The starting design is a nanobody (VHH) of 119 residues, modelled against an F5/8 type C domain-containing protein from Hemiptera, possibly one domain of a longer chain.

Target sequence: MNFQHFECRVSSVLNRDVKQYGKKYLFDENEETCWSSDQGSPQWIEVVFNEEKTISSIIIQFQGGFVGQDCIFEIKTPQASQIDHPFYPDDINTPQIFNFEKICAKSVRIVFKKSTDFFGRIVIYRLSFVNSLIF

Starting nanobody: QVQLAETGGGLVQPGGARTLSCAASESVSSMRSLGWYRQAPGKPRELVAEITRSGKTNYGDSLKGRFTISRDNAANTVNLQMNNLAPEDTALYYCNALKGAGVFAYAYWGQGTQVTVSS

Backbone model:
């Protein structure tokens, strides 16, 4: 799926029901819609920016009970080198901020190696790539 | 560049109440979200409350329903009502705004206002 400024792909969608659980709900600013993966591990999201973006944080709002475990941000620079940042979400419903050193990114692949859900599902209401300007 | 300025901090007795206010240099109604975070000495910064553009609110798990976030478009502020304050609420409280559409955003922070609950 192409958005105006980026492309997005996901590993799976629950029951292939893209109308109800598709990747567009990661970015639609609607708190009642979500991307829901199908069963199995790992699950992943990949975002490719049309133009490189400088980012220093990623904000993810999961549904509690369907939260990634042993996760990695795989960040590719415009020069195609890759930098991996492990991250460890808490099993909560509220937005979580994951900070790292500022980096210029062409794409980010977010890998959820495991899930707090027994069947390996991941549910996400919002995903944002953020340039966190210092106060 | 969005500038944020917190007011309303200070010393409070246990059980007391306080309202924090955050003024923004751009319209609060145009932000993707607005929020309050806090940081106690030696602890990581944690979410206190956020309000989205649509008006949905999210609260940190440790607040036990004692705090309320609101957005005042006419005053161009985002406010945090804090009730039944306890010593564990002592922290530097930061205002936050996310500006942008789609997948990418800029985050802006205030310099913080100190709330100290006497023990």
């Amino acid at each position: 799926m192409n958005f105006q400024h980026f492309e997005c792909r996901v590993s799976s969608v629950l029951n292939r029901d893209v109308k109800q659980y598709g990747k567009k709900y990661l970015f639609d600013e609607n708190e009642e819609t979500c991307w829901s993966s199908d069963q199995g591990s790992p699950q992943w999201i990949e975002v490719v920016f049309n133009e490189e973006k400088t980012i220093s944080s990623i904000i993810i709002q999961f549904q509690g009970g369907f939260v990634g475990q042993d996760c990695i941000f795989e960040i590719k620079t415009p020069q195609a080198s890759q930098i991996d940042h492990p991250f460890y979400p808490d099993d909560i419903n509220t937005p979580q901020i994951f900070n790292f050193e500022k980096i210029c990114a062409k794409s980010v692949r977010i890998v959820f190696k495991k899930s707090t859900d027994f069947f390996g599902r991941i549910v996400i209401y919002r995903l944002s790539f953020v340039n966190s300007l210092i106060f | 560049q969005v500038q944020l300025a917190e007011t309303g901090g200070g010393l409070v007795q246990p059980g007391g109440a306080r309202t924090l206010s955050c003024a923004a240099s751009e319209s609060v109604s145009s932000m993707r979200s607005l929020g309050w975070y806090r940081q106690a000495p030696g602890k990581p910064r944690e979410l206190v409350a956020e309000i989205t553009r649509s008006g949905k609110t999210n609260y940190g798990d440790s607040l036990k329903g004692r705090f309320t976030i609101s957005r005042d478009n006419a005053a161009n502020t985002v406010n945090l009502q804090m009730n039944n304050l306890a010593p564990e609420d002592t922290a530097l409280y930061y205002c936050n705004a996310l500006k942008g559409a789609g997948v990418f955003a800029y985050a802006y922070w205030g310099q913080g206002t100190q709330v100290t609950v006497s023990s």

Residues are numbered sequentially along each chain, without an antibody numbering scheme. The nanobody's CDR3 lies along a target strand, making backbone hydrogen bonds to Phe129, Asn131 and Leu133, while its Val103 nestles among target phenylalanines. CDR1 and CDR2 meet the target's charged Glu29, Glu31 and Arg126, and framework residues rest on its Ile92, Thr94, Ile97 and Phe135.

Every structure and effect described here comes from prediction, and none has been measured. All mutations are in the nanobody, and each mutant is compared with the parent sequence, meaning the best design up to that point.

## Mutant 1

Q: What does Lys56Arg/Asn58Tyr/Ala105Val do to the starting design?

A: Predicted binding is improved. In CDR2, Arg56 still lies against target Glu31 and adds a salt bridge to Glu32. Asn58 packed only on target Pro95, whereas the tyrosine also covers Glu31, Gln61 and Thr94. In CDR3, Val105 keeps the backbone pairing and adds packing on target Val130. Any of these could contribute, and all three mutations enter the parent sequence.

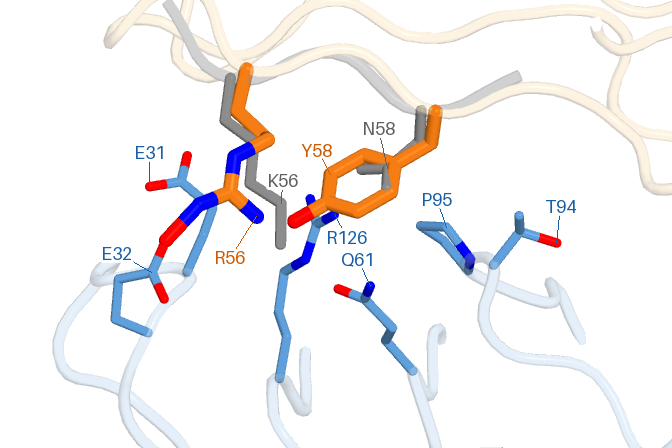
Asn58Tyr and Lys56Arg near target Glu31, Glu32, Gln61 and Pro95, with old side chains gray, new ones orange and target residues blue. Here and below, any dashes link polar atoms that lie close in one sampled model; some don't hold up in repeat predictions, and the text doesn't count them.

## Mutant 2

Q: How does Thr52Lys/Arg56Tyr/Tyr59Trp in CDR2 fare?

A: The modelled interface deteriorates sharply. Lys52 trades threonine's hydrogen bond to target Glu31 for salt bridges with Glu29 and Glu31, but approaches the target's positive Arg126. Tyr56 cannot keep the bridge to target Glu32, and position 59 stays peripheral. Repulsion and lost polar contacts may outweigh the new bridges.

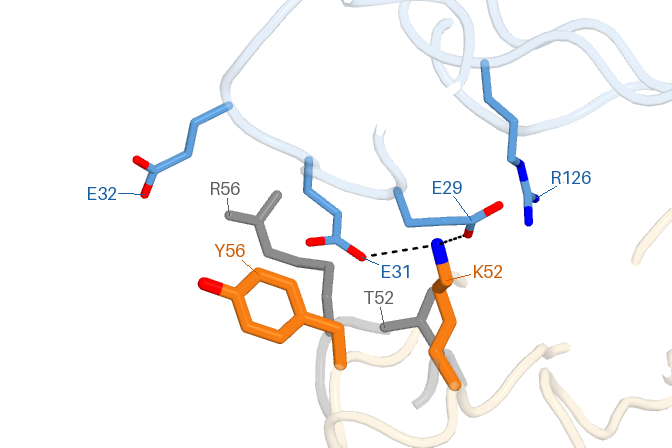
Thr52Lys and Arg56Tyr with target Glu29, Glu31, Glu32 and Arg126.

## Mutant 3

Q: What follows from Ser33Glu/Gly100His/Ala101Met?

A: Predicted binding is greatly reduced. The original small residues only graze the target, Ser33 in CDR1 at Arg126 and the CDR3 pair at Glu29. The mutant cannot be placed with confidence, so its contacts offer no explanation.

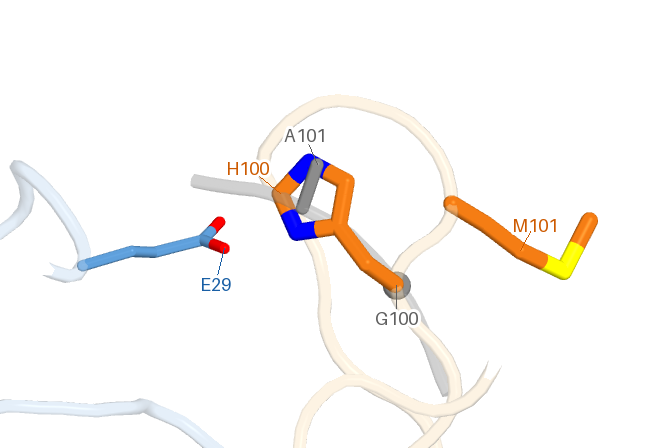
Gly100His and Ala101Met near target Glu29, overlaid on the parent's pose.

## Mutant 4

Q: How does the complex respond to Glu50Asp/Ser54Tyr/Tyr58Asn in CDR2?

A: This mutant is predicted to destabilize it severely. The shorter Asp50 loses the salt bridge to target Arg126, and Asn58 gives up the tyrosine's packing. Tyr54 still hydrogen-bonds to target Glu31 and reaches Pro95, but the pose shifts, taking the nanobody's Arg32 away from target Glu29 and toward the like-charged Arg126.

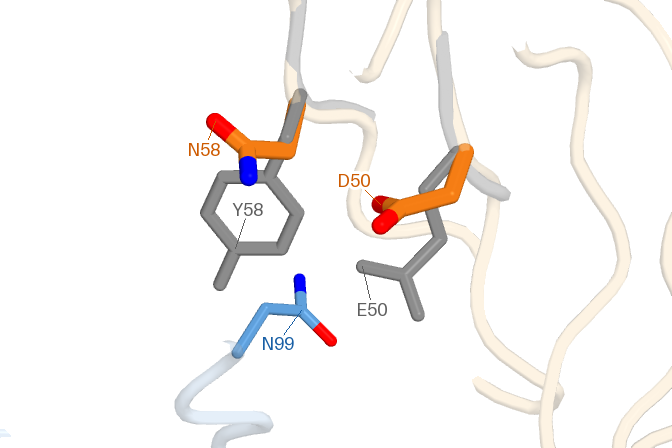
Tyr58Asn and Glu50Asp with target Asn99, the parent overlaid on the mutant's pose.

## Mutant 5

Q: What is the effect of Leu98Phe/Tyr106Asp in CDR3?

A: The modelled interface improves. Leu98 packed on target Ile59, and the larger phenylalanine spans both Ile59 and Ile97, plausibly filling this hydrophobic patch better. Asp106 exchanges tyrosine's packing on target Asn131 and Leu133 for a hydrogen bond to Asn131. The nanobody's Ala107 loses a backbone bond, while its framework Tyr37 and Leu47 gain packing. Both mutations are carried forward.

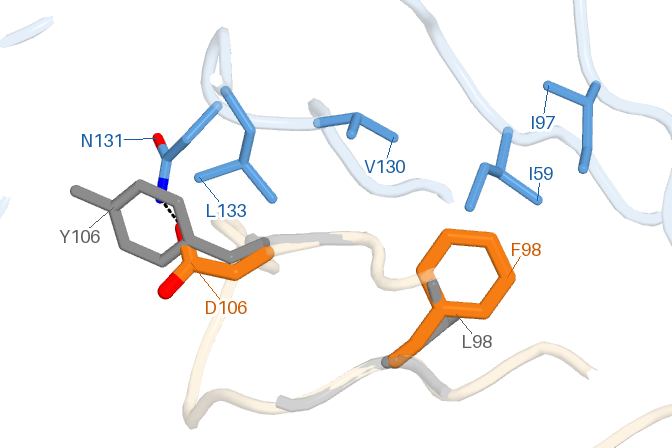
Tyr106Asp and Leu98Phe with target Ile59, Ile97, Asn131 and Leu133.

## Mutant 6

Q: Where does Ser54Thr/Tyr58Arg/Phe104Leu lead?

A: It leads to much reduced predicted binding. Thr54 loses serine's hydrogen bond to target Glu31, and Arg58 only skims the loop where tyrosine packed on target Gln61 and Pro95. Leu104 keeps target Lys53 and Phe129 but misses Phe49. The nanobody's Thr52 and Arg53 also release their glutamate partners, suggesting a general loosening of CDR2.

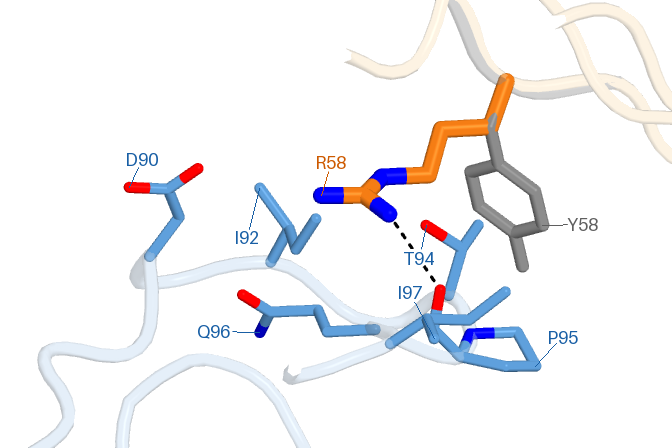
Tyr58Arg near target Thr94 and Pro95, the parent overlaid on the mutant's pose.

## Mutant 7

Q: What happens with Phe98Ile/Val105His in CDR3?

A: Predicted binding is reduced. Ile98 makes no lasting contact where phenylalanine covered target Ile59 and Ile97. His105 keeps the backbone pairing and hydrogen-bonds to target Ser128, but no longer packs on Val130. The new polar bond apparently fails to repay the lost hydrophobic contact.

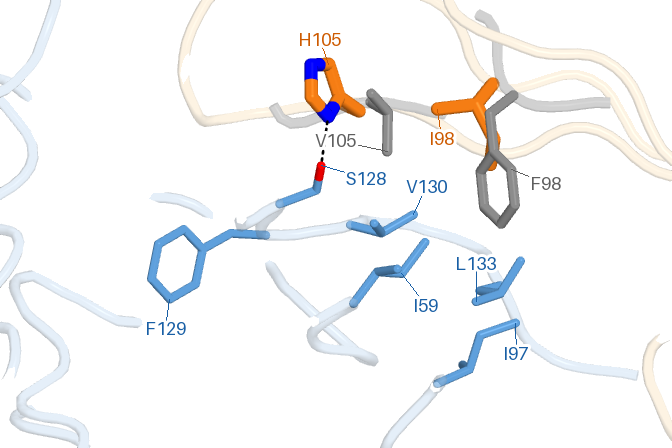
Val105His and Phe98Ile with target Ile59, Ile97, Ser128 and Val130.

## Mutant 8

Q: What do the two leucines of Thr52Leu/Phe104Leu bring?

A: They are predicted to destabilize the complex. Leu52 packs on target Glu31 and Arg126, but has no hydroxyl to hydrogen-bond with the glutamate. Leu104 loses target Phe49 while gaining packing and a backbone hydrogen bond at Gln4. Leaving a carboxylate without its partner is one plausible cost.

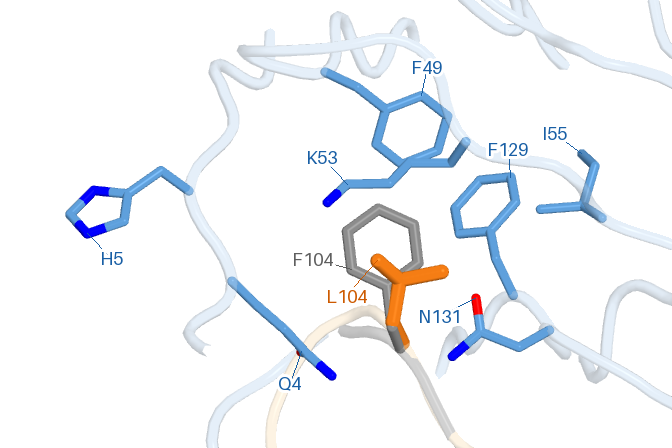
Phe104Leu with target Gln4, Phe49, Lys53 and Phe129.

## Mutant 9

Q: How does Tyr59Trp/Phe104Gly/Tyr108Phe compare with the parent sequence?

A: The modelled interface deteriorates. Glycine removes the side chain that packed on target Phe49, Lys53 and Phe129, and may make CDR3 more flexible. Positions 59 and 108 hardly reach the target before or after, so Gly104 is the likeliest cause, though it is not tested alone.

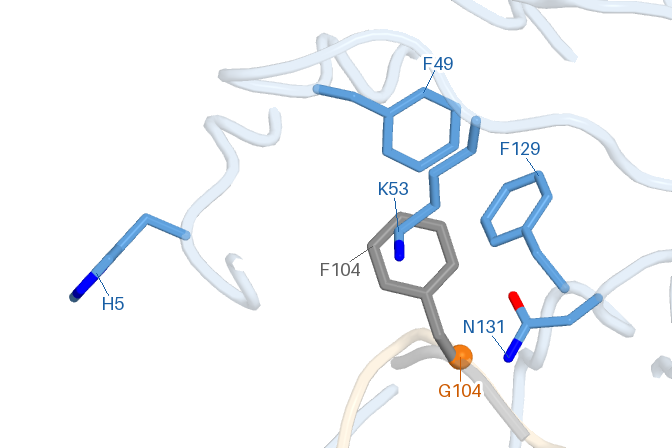
Phe104Gly with target Phe49, Lys53, Phe129 and Asn131.

## Mutant 10

Q: What comes of Arg56Lys/Val103Leu/Ala107Glu?

A: Predicted binding is essentially unchanged. Lys56 preserves the salt bridge to target Glu32. Leu103 keeps valine's contacts with target Phe6, Phe27 and Phe129 and extends to Val47 and Phe49, while Glu107 packs on target Val130, which alanine only brushed. The added contacts bring no evident net gain, and the parent sequence stays.

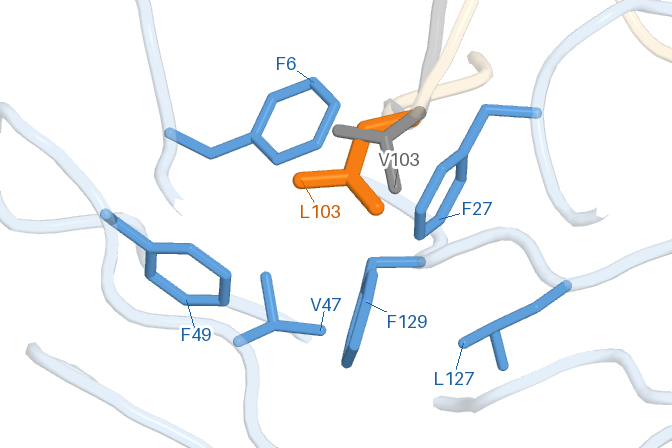
Val103Leu among target Phe6, Phe27, Val47, Phe49 and Phe129.

## Mutant 11

Q: What if Tyr58Asn/Asp106Tyr restores two starting residues?

A: Predicted binding falls steeply. Asn58 makes only glancing contact with target Gln61 and Pro95, where the ring packed. Tyr106 retains the hydrogen bond to target Asn131 and adds packing there and on Leu133. Since position 106 gains contact, suspicion falls on position 58.

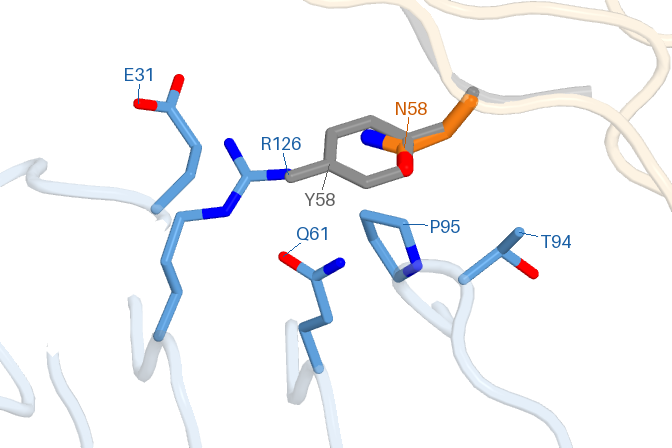
Tyr58Asn with target Gln61, Thr94, Pro95 and Arg126.

## Mutant 12

Q: How does the triple reversion Arg56Lys/Tyr58Asn/Val105Ala behave?

A: It is predicted to destabilize the complex strongly. Lys56 still bridges to target Glu32 but stops packing on Glu31, and Asn58 again scarcely reaches target Pro95. Ala105 holds the backbone pairing yet loses target Ser128 and Val130, suggesting that side-chain packing matters even on a paired strand.

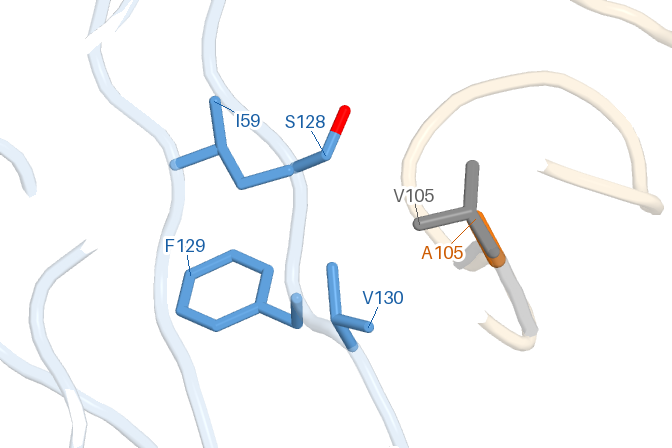
Val105Ala with target Ile59, Ser128, Phe129 and Val130.

## Mutant 13

Q: And what of Tyr58Asn/Val105Ala, with Arg56 left in place?

A: The modelled interface again deteriorates greatly. Asn58 now hydrogen-bonds to target Glu31, but the nanobody's Thr52 and Ser54 lose their bonds to it, and its Glu50 sits close to that like charge. Ala105 again lacks valine's packing. The previous loss therefore does not require Lys56.

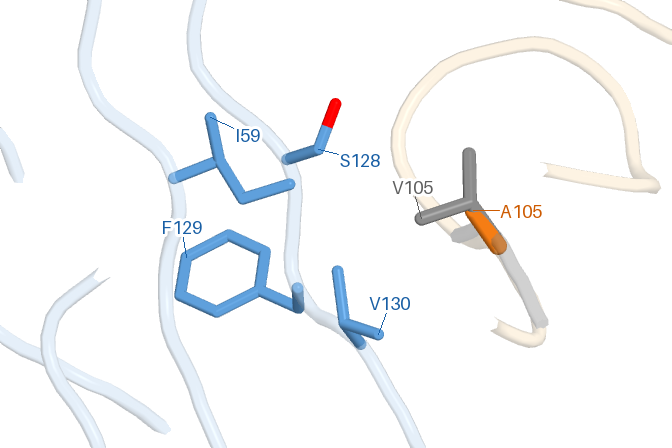
Val105Ala beside target Ser128, Phe129 and Val130.

## Mutant 14

Q: What does Tyr58Ser/Val105Tyr/Asp106Leu do?

A: Predicted binding is reduced by a wide margin. Ser58 has no persistent contact with the target. Tyr105 keeps the backbone pairing and hydrogen-bonds to target Glu29, but leaves Val130. Leu106 replaces the hydrogen bond to target Asn131 with packing. Each position surrenders something, so the cost cannot be assigned to one.

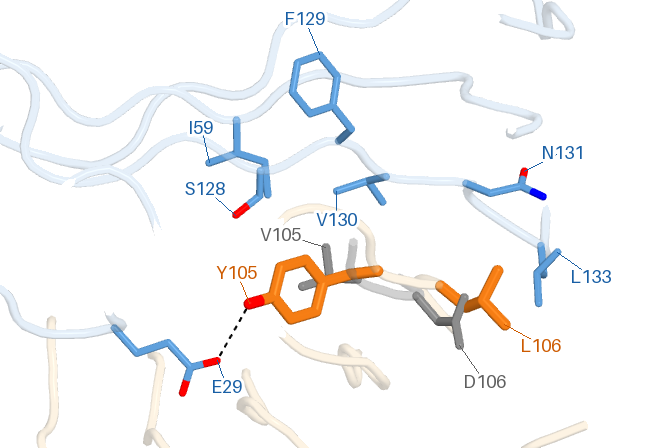
Val105Tyr and Asp106Leu with target Glu29, Ser128, Val130 and Asn131.

## Mutant 15

Q: What is the result of Tyr59Trp/Gly102Trp/Tyr108Phe?

A: The modelled interface deteriorates substantially. Gly102 in CDR3 hardly met the target, whereas tryptophan packs on its Phe27 and Glu29 and makes backbone hydrogen bonds to Glu29 and Ser128. Phe108 gains target Ile134, Trp59 stays marginal, and the nanobody's Arg32 loses its packing on target Glu29. These mostly added contacts do not explain the result, though the loop may need glycine's flexibility.

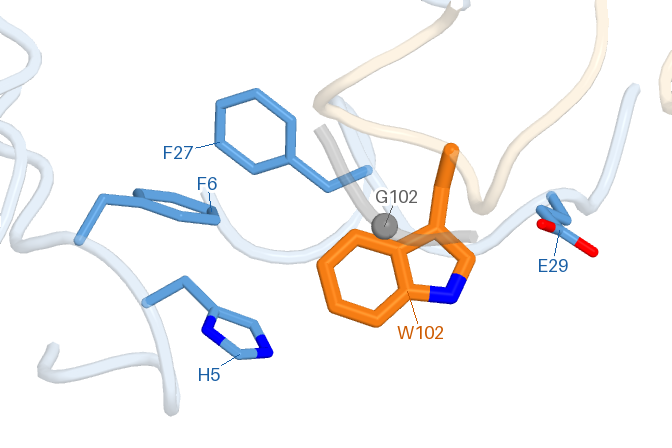
Gly102Trp with target His5, Phe6, Phe27 and Glu29.

## Mutant 16

Q: How do the CDR2 neighbours Tyr58Ile/Tyr59Ala fare?

A: Predicted binding is reduced. Ile58 packs on target Thr94 instead of Gln61 and Pro95, while position 59 remains at the fringe. The loss is smaller than in mutants carrying Asn, Arg or Ser at 58, hinting that hydrophobic bulk partly replaces the ring, although the accompanying mutations differ.

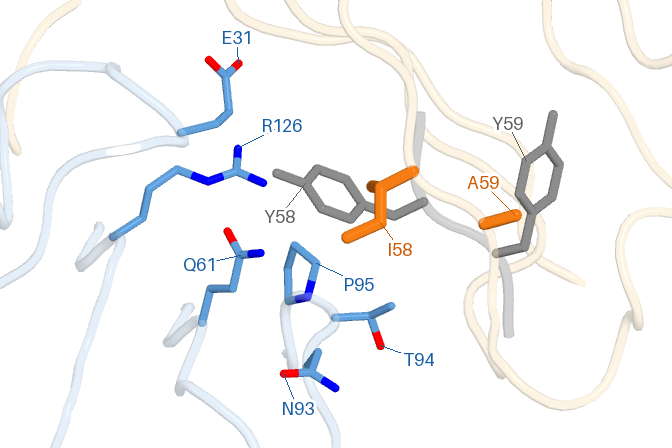
Tyr58Ile and Tyr59Ala with target Gln61, Thr94 and Pro95.

## Mutant 17

Q: What happens with Ser33Thr/Ala101Arg/Phe104Thr?

A: The mutant is predicted to stabilize the complex. Arg101 forms a salt bridge with target Glu29, which alanine only grazed, and Thr33 lightly touches target Arg126. Thr104 keeps just target Lys53, but the nanobody's Val103 picks up Phe49 and its Phe98 picks up Val130. The new bridge may drive the gain, and a ring at 104 is evidently dispensable in this setting. All three mutations are kept.

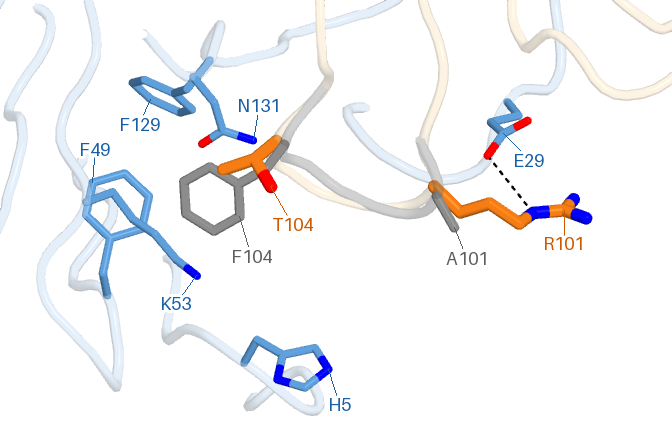
Phe104Thr and Ala101Arg with target Glu29, Phe49, Lys53 and Phe129.

## What the predictions favor

The best design overall is mutant 17, which carries Ser33Thr/Lys56Arg/Asn58Tyr/Leu98Phe/Ala101Arg/Phe104Thr/Ala105Val/Tyr106Asp. Its interface is modelled with confidence, and its predicted binding is greatly improved over the start.

Final nanobody: QVQLAETGGGLVQPGGARTLSCAASESVSSMRTLGWYRQAPGKPRELVAEITRSGRTYYGDSLKGRFTISRDNAANTVNLQMNNLAPEDTALYYCNAFKGRGVTVDAYWGQGTQVTVSS

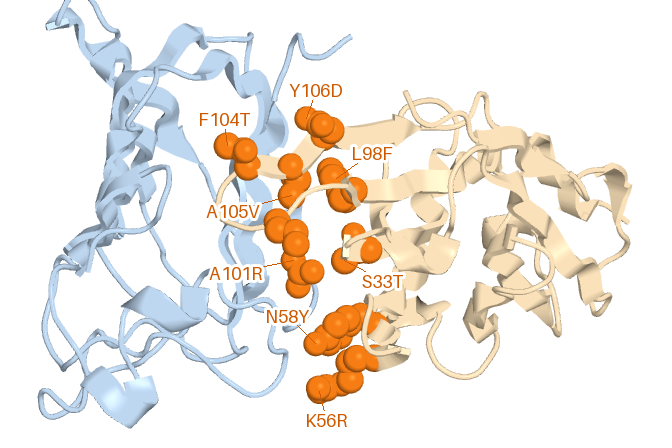
The final complex, with the target pale blue, the nanobody pale orange and side chains that differ from the start as orange spheres.

The predictions favor a CDR3 whose backbone pairs with target Phe129 and Asn131, backed by hydrophobic side chains. These are valine or leucine at 103 for the target's phenylalanine cluster, valine at 105 for its Val130, and phenylalanine at 98 for its Ile59 and Ile97. Asp106 supplies a hydrogen bond to target Asn131, and threonine can serve at 104. In CDR2, tyrosine is favored at 58, against target Gln61 and Pro95, since every mutant that replaces it has reduced predicted binding.

The target's acidic loop favors complementary polar groups on the nanobody: arginines at 32, 53 and 101 around Glu29, hydroxyls at 52 and 54 for Glu31, and a positive residue at 56 for Glu32. The nanobody's Glu50 balances target Arg126.

The models argue against positive charge at 52, a shorter acid at 50, small residues at 58, glycine at 104 and bulky replacements for the glycines at 100 and 102. Because every mutant combines mutations, these preferences remain inferences about individual positions.